Scientist: The target is the Nudix hydrolase domain of NudL, an uncharacterized protein from Yersinia pestis: NRRAAVLIPIICRPEPTLLLTRRADHLRKHAGQVAFPGGKADPDDQSLISTALREAEEEVAIPASVVHVLGKLAPLNSSSGYHVTPIVGLVPANIPFYGNDEEVAGLFEIPLHEALSLSRYHSLDIHREGIN

The starting design is an 85-residue minibinder: GLSPAELVKKAGEEAVEEAKKVKKEVKGMEEEEKERKKLIILIKFIIIIVRQLNKAEEEGNEEELEKVKEKAAKGFNKAENILFN

Modelled complex:
Amino acid sequence: NRRAAVLIPIICRPEPTLLLTRRADHLRKHAGQVAFPGGKADPDDQSLISTALREAEEEVAIPASVVHVLGKLAPLNSSSGYHVTPIVGLVPANIPFYGNDEEVAGLFEIPLHEALSLSRYHSLDIHREGIN
Amino acid sequence: GLSPAELVKKAGEEAVEEAKKVKKEVKGMEEEEKERKKLIILIKFIIIIVRQLNKAEEEGNEEELEKVKEKAAKGFNKAENILFN
Repeated sequence: NRRAAVLIPIICRPEPTLLLTRRADHLRKHAGQVAFPGGKADPDDQSLISTALREAEEEVAIPASVVHVLGKLAPLNSSSGYHVTPIVGLVPANIPFYGNDEEVAGLFEIPLHEALSLSRYHSLDIHREGIN
Repeated sequence: GLSPAELVKKAGEEAVEEAKKVKKEVKGMEEEEKERKKLIILIKFIIIIVRQLNKAEEEGNEEELEKVKEKAAKGFNKAENILFN
């Protein structure tokens, strides 16, 4: 079975934010798809939490050891046939994160309060983007 | 007043109670709207968690910080399980 995980990184600023990436793939335009950091489960991963943290560290330089995992959300099926599990994690605000130029075109943050007003986003679109 | 960990515990209990109400209310709703309504509950709880985590850290109280983390994970997982079980 094909399994994947993404990290939903909540940056613990006084006004908490959600960290998101833009794909660096063949879309060199900065209007690329938005995604959470993440990827396919590896045989050596101890859990889907391990998968999400490993991929996030590779993609956005957040050390796995500093993330406080709150829990996970229900898995979603991607159009590519993966079962994607979102992992919700808290990241200290003093962690200097940055995108791996080979993986992401850029990073941006959305205030978590605005995510409440953006709850109209189709959850499938957001979770699907995290697989690539 | 209540400590940061006590506030997170209380907020978690409130999230669980709201989760139970939403689970009953979403019958007949579109699947997208159901998911959105469930996520709003978790997001509101997370905002409270972060506020209290920051307060405990500013006070330098390592024991309270660990209690906040424990109550946060417990409340989040209980609410999530009710919402998506």

How does it sit?

Colleague: It binds through helices 2 and 3 in the model. On helix 2, I40, I43, I46 and I47 cover a hydrophobic patch formed by target I10, L112 and L116. Helix 3 follows the target from H68 to A74, with binder F76 resting on target L70, G71, L73 and V88, and binder N77 hydrogen-bonding to the backbone of target L70. All structures and outcomes here are computed, with no measurements behind them.

Scientist: What does E80D on helix 3 do?

Colleague: Predicted affinity falls sharply. The glutamate lies against target L73, whereas the mutant has no reliable pose. Aspartate keeps the charge but is one methylene shorter, so reach may matter here.

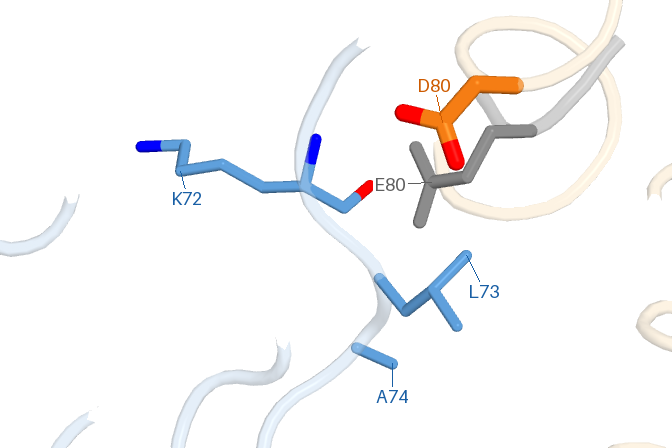
E80D, with the old side chain gray, the new one orange, and target K72, L73 and A74 blue. Throughout, dashed lines are the polar contacts of just the one model drawn; the text goes by what most predictions agree on, which may be fewer bonds.

Scientist: And V50W, on helix 2?

Colleague: It is predicted to be strongly deleterious. Valine nestles against target C12 and P16. With tryptophan the binder cannot be placed confidently, probably because the indole needs more room than that spot offers.

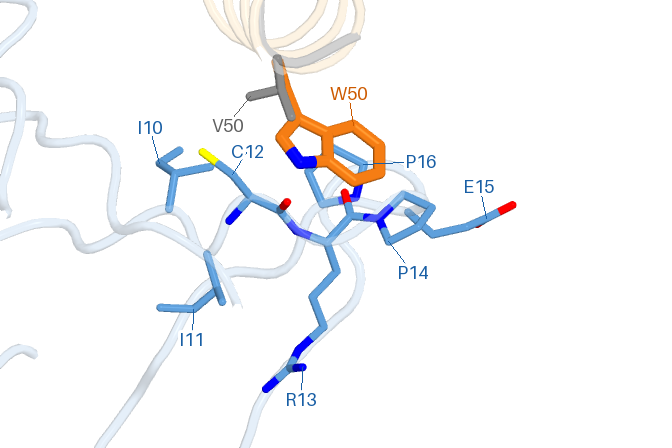
V50W laid onto the earlier design's pose, beside target I10 through P16.

Scientist: How does R36V fare, earlier on that helix?

Colleague: Computed binding goes far down. Arginine leans on target S119, and the mutant's placement is uncertain. A short, branched valine may be unable to span that gap.

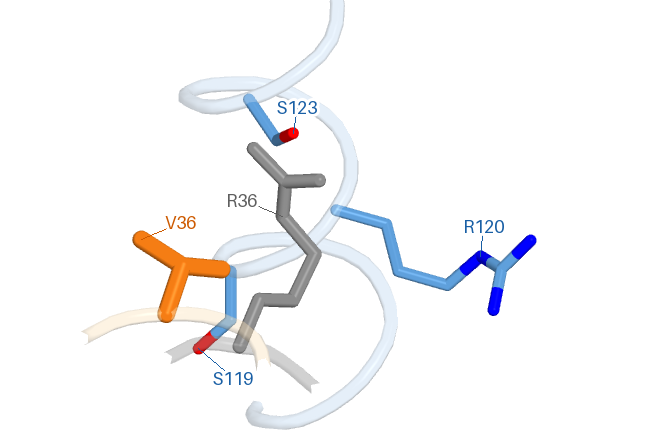
R36V near target S119, R120 and S123.

Scientist: What about I47L, in the middle of helix 2?

Colleague: That is computed to be very unfavorable. Leucine keeps isoleucine's contact with target L112 and adds target P16, but the pose shifts. The two are isomers, so the position of the branch seems to affect how the helix seats.

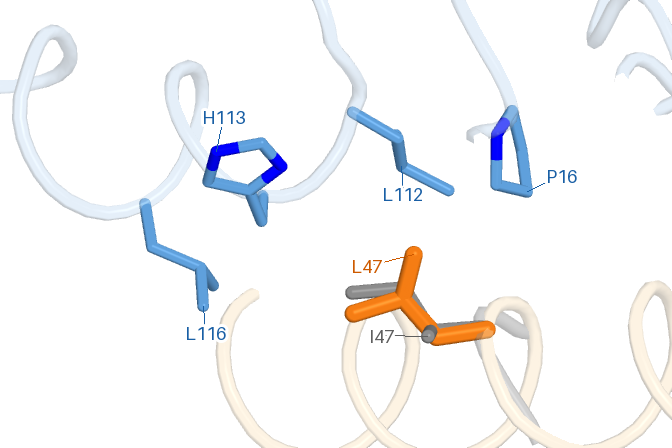
I47L among target P16, L112, H113 and L116.

Scientist: What happens with A73S on helix 3?

Colleague: Predicted affinity rises substantially, and this mutant becomes the incumbent. Alanine only grazes target L70, while serine hydrogen-bonds to target H68. The hydroxyl likely helps by giving the histidine a polar partner with little added bulk.

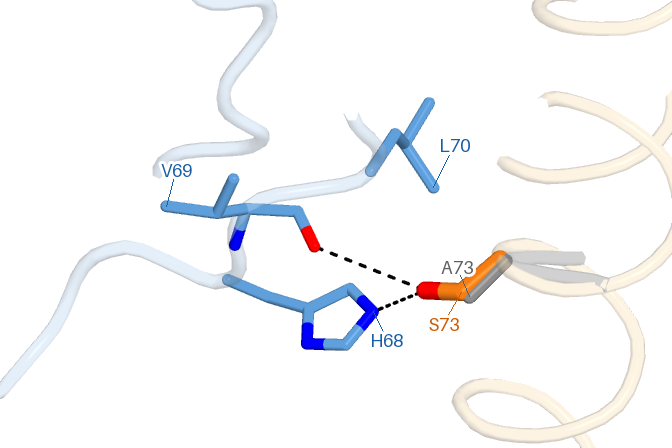
A73S beside target H68, V69 and L70.

Scientist: And K9E, on helix 1?

Colleague: It is predicted to be neutral, so the incumbent keeps lysine. Neither residue makes a lasting contact with the target, which probably explains why even a charge reversal matters little.

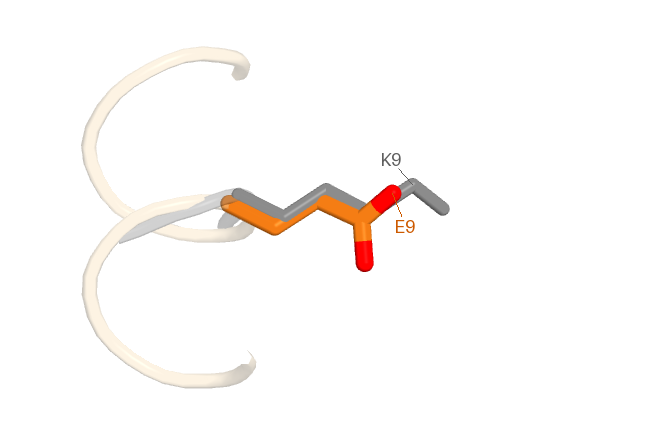
K9E, with no target residue near enough to draw.

Scientist: Back on helix 2, what does I43V do?

Colleague: Computed binding drops steeply. Both side chains touch target L112 and L116, so the contacts alone don't explain it. Losing a methyl group may loosen the packing.

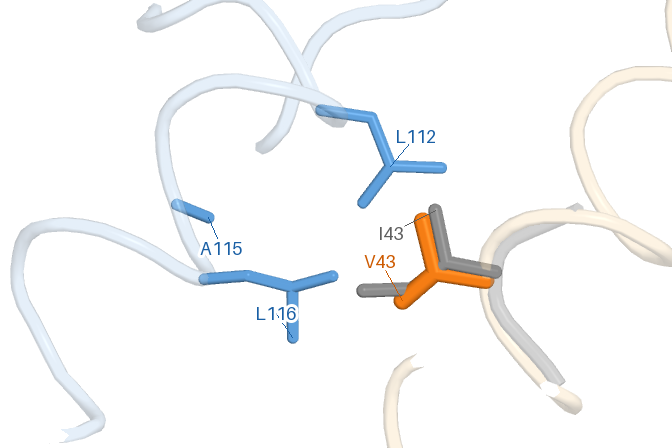
I43V with target L112, A115 and L116.

Scientist: What about R36L?

Colleague: It is predicted to be very harmful. In the incumbent, the arginine rests on target L116; leucine meets target S119 instead. Taken with the valine mutant, this suggests that arginine's length or charge supplies something a shorter hydrophobic residue lacks.

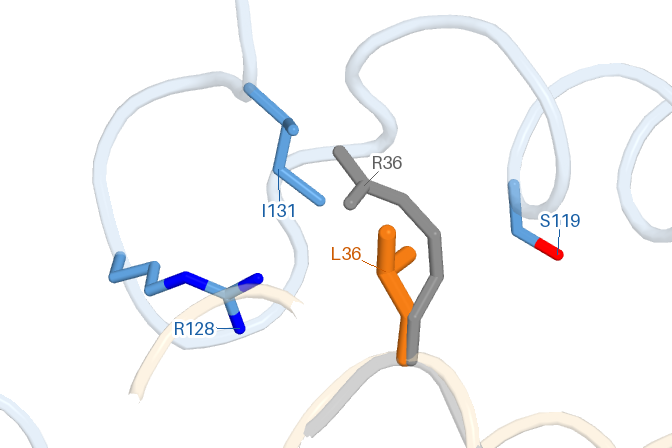
R36L, with the old binder laid onto the new pose, near target S119, R128 and I131.

Scientist: How does N54P do, late in helix 2?

Colleague: Predicted affinity is about level, and the incumbent stays. Asparagine hydrogen-bonds to the backbone of target C12, while proline has no consistent partner. That bond appears dispensable, and proline may be tolerated because the helix is near its end.

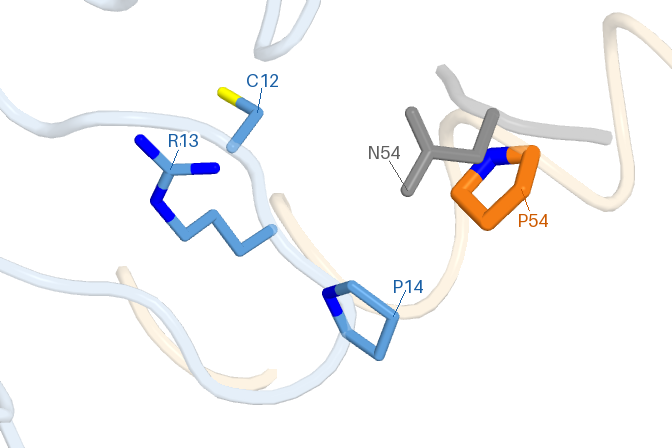
N54P beside target C12, R13 and P14.

Scientist: And I40R, on the same helix?

Colleague: It is predicted to be beneficial, and joins A73S in the incumbent. Both residues lie against target L116, so the contacts give no clear reason. Arginine's aliphatic stem may preserve the packing while its charged tip faces water, and it generally suits a helix better than isoleucine does.

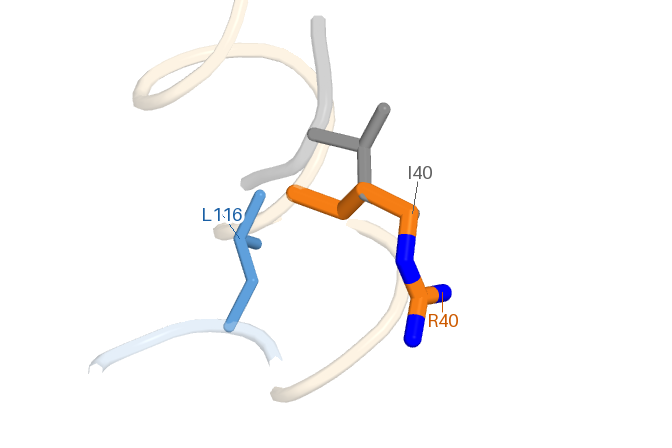
I40R next to target L116.

Scientist: What does N54L do on that background?

Colleague: It is predicted to be harmless but no better, and is not kept. Leucine trades the hydrogen bond for packing against target C12, R13 and P14, and binder L39 now reaches target L116. The gains and the loss may cancel, or all be minor.

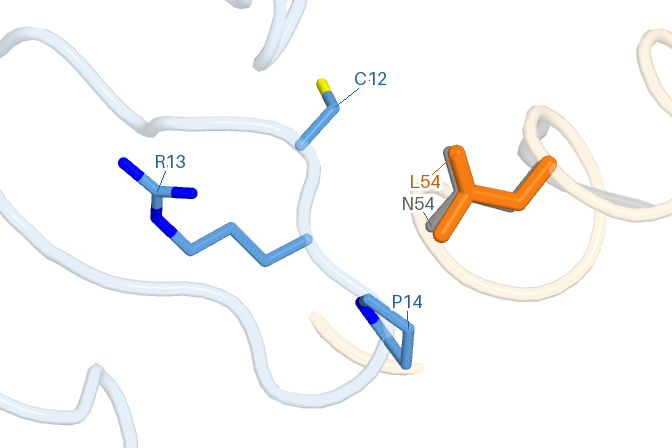
N54L with target C12, R13 and P14.

Scientist: What about K69Q on helix 3?

Colleague: Computed binding goes down. Glutamine still lies against target H68, but the backbone hydrogen bond that the lysine shares with that residue is gone. Binder S73 also loses a bond it makes in the incumbent to the backbone of target V69. Lysine may help align this stretch of helix with the target strand.

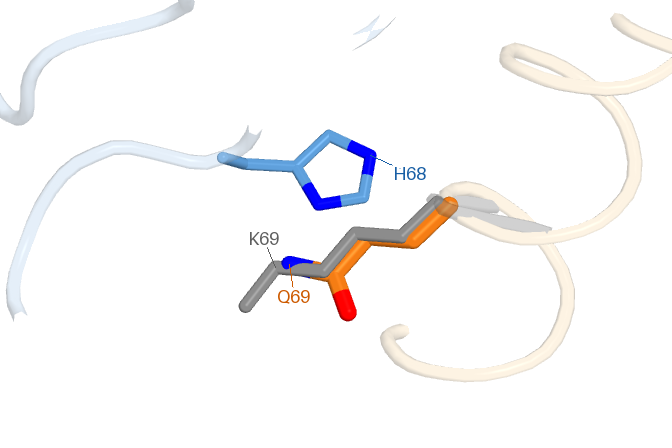
K69Q beside target H68.

Scientist: And A72Y, a turn further along?

Colleague: That mutant is computed to be highly unfavorable. Alanine just brushes target L70, and with tyrosine no dependable pose emerges. Such light contact need not mean there is space for a ring.

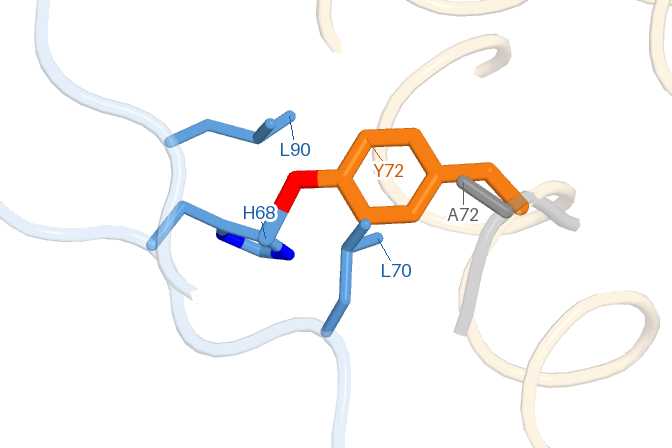
A72Y near target H68, L70 and L90.

Scientist: What comes of R40V?

Colleague: Predicted affinity falls a long way. Valine keeps the contact with target L116, but binder S73 loses its bond to target V69. Like the original isoleucine, valine is nonpolar and branched at the beta carbon, features this position seems to disfavor.

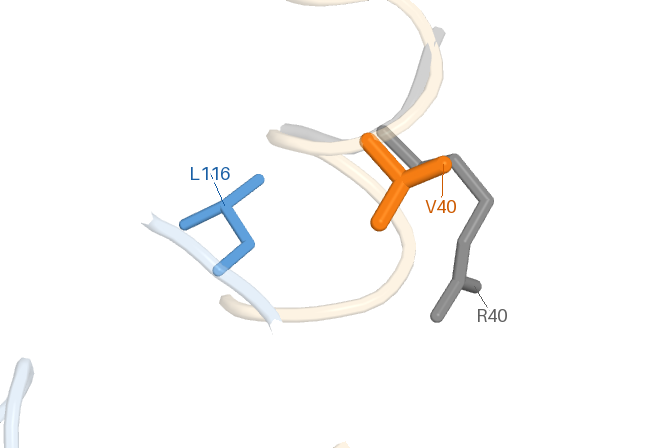
R40V next to target L116.

Scientist: How about K69F?

Colleague: It is predicted to be severely deleterious. The ring touches target H68 without lysine's backbone hydrogen bond, and binder S73 loses its bonds to both target H68 and V69. More of the polar network goes than with glutamine, which may explain the larger penalty.

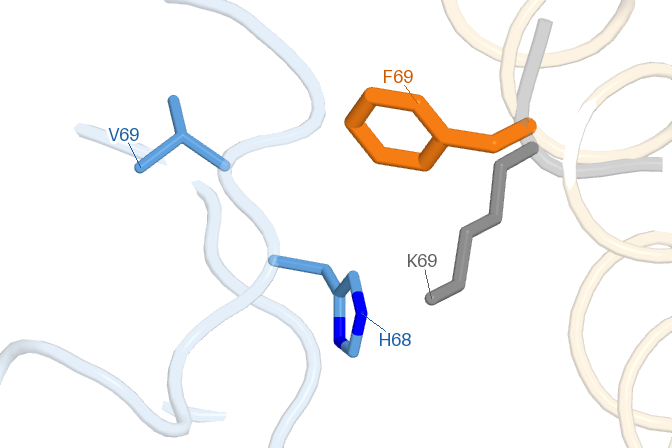
K69F with target H68 and V69.

Scientist: What does E80L do?

Colleague: Computed binding goes down sharply. In the incumbent, glutamate lies on target L73 and hydrogen-bonds to the backbone of target A74. Leucine contacts target G71 and L73 but cannot make that bond, and binder I47 comes off target L112. Together with aspartate's result, this suggests both length and a polar tip are needed.

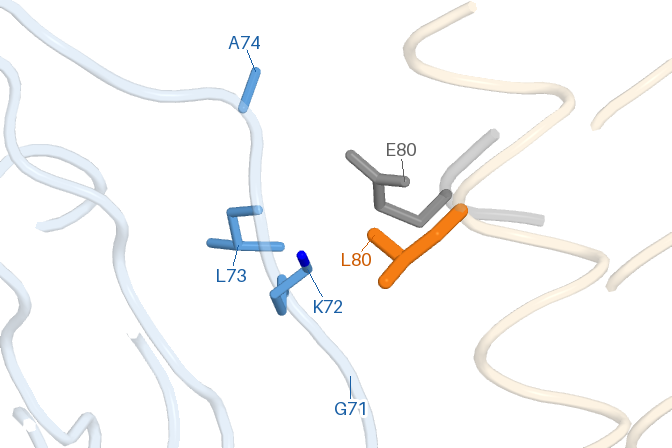
E80L along target G71, K72, L73 and A74.

Scientist: And A72W?

Colleague: It is predicted to be very harmful. Where alanine skims target L70, tryptophan presses on target H68, L70 and L90, and binder V50 also gains target L90. However, binder S73 loses both its hydrogen bonds, and binder N77 loses its bond to target L70. The ring probably props the helix away from the strand, and bulk would account for tyrosine too.

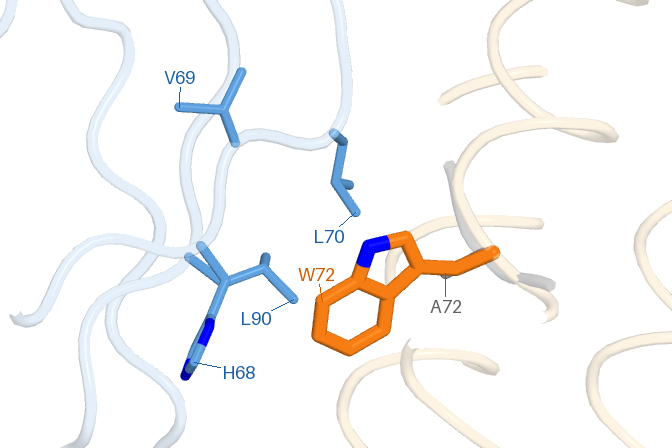
A72W among target H68, V69, L70 and L90.

Scientist: What happens with N54Y?

Colleague: Predicted affinity falls. Tyrosine replaces the bond to target C12 with a contact on target P14, and binder E80 stops packing against target L73. Proline and leucine give up the same bond without penalty, so the large ring is the likelier cause.

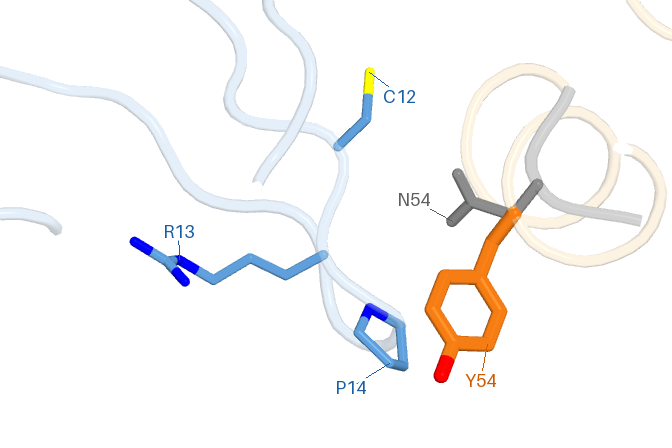
N54Y beside target C12, R13 and P14.

Scientist: And R40Q?

Colleague: It is predicted to be neutral, so arginine stays. Glutamine holds the same contact with target L116. The positive charge therefore looks unnecessary: what these two share, unlike isoleucine and valine, is an unbranched stem with a polar end.

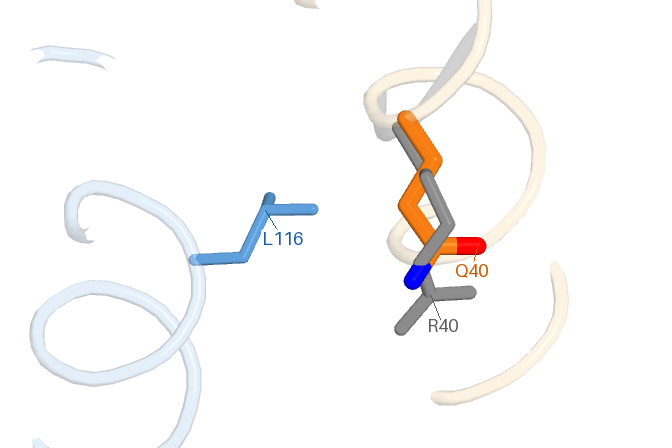
R40Q next to target L116.

Scientist: Which design comes out best overall?

Colleague: The one carrying A73S and I40R. Its predicted binding is far better than the start's, and its interface is modelled with confidence: GLSPAELVKKAGEEAVEEAKKVKKEVKGMEEEEKERKKLRILIKFIIIIVRQLNKAEEEGNEEELEKVKEKASKGFNKAENILFN

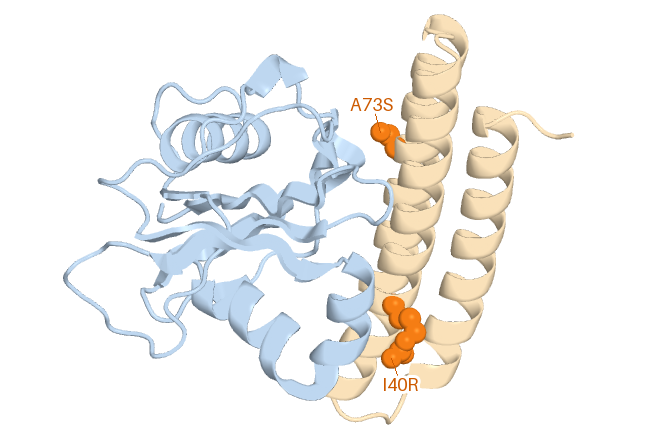
The final complex, with the target pale blue, the binder pale orange, and the side chains changed by A73S and I40R as orange spheres.

Scientist: So what does this target want from a binder?

Colleague: The predictions favor closely fitted aliphatic side chains on helix 2: isoleucines at 43 and 47 over the target's L112 to L116 helix, and a compact valine at 50 against target C12 and P16. Binder I46, I49, F76 and F84 add further packing, though no mutant probes them.

On helix 3, they favor hydrogen bonds along the target's H68 to A74 stretch, from lysine at 69, a small hydroxyl at 73 and a full-length glutamate at 80, alongside the unvaried binder N77. Toward the edges, binder position 36 prefers arginine to valine or leucine, 40 suits a long side chain with a polar tip, and 54 accepts asparagine, proline or leucine.

They disfavor aromatic rings at binder positions 50, 54, 69 and 72, trimming or rebranching the isoleucines at 43 and 47, and extra packing that comes at the cost of the hydrogen bonds to the target strand.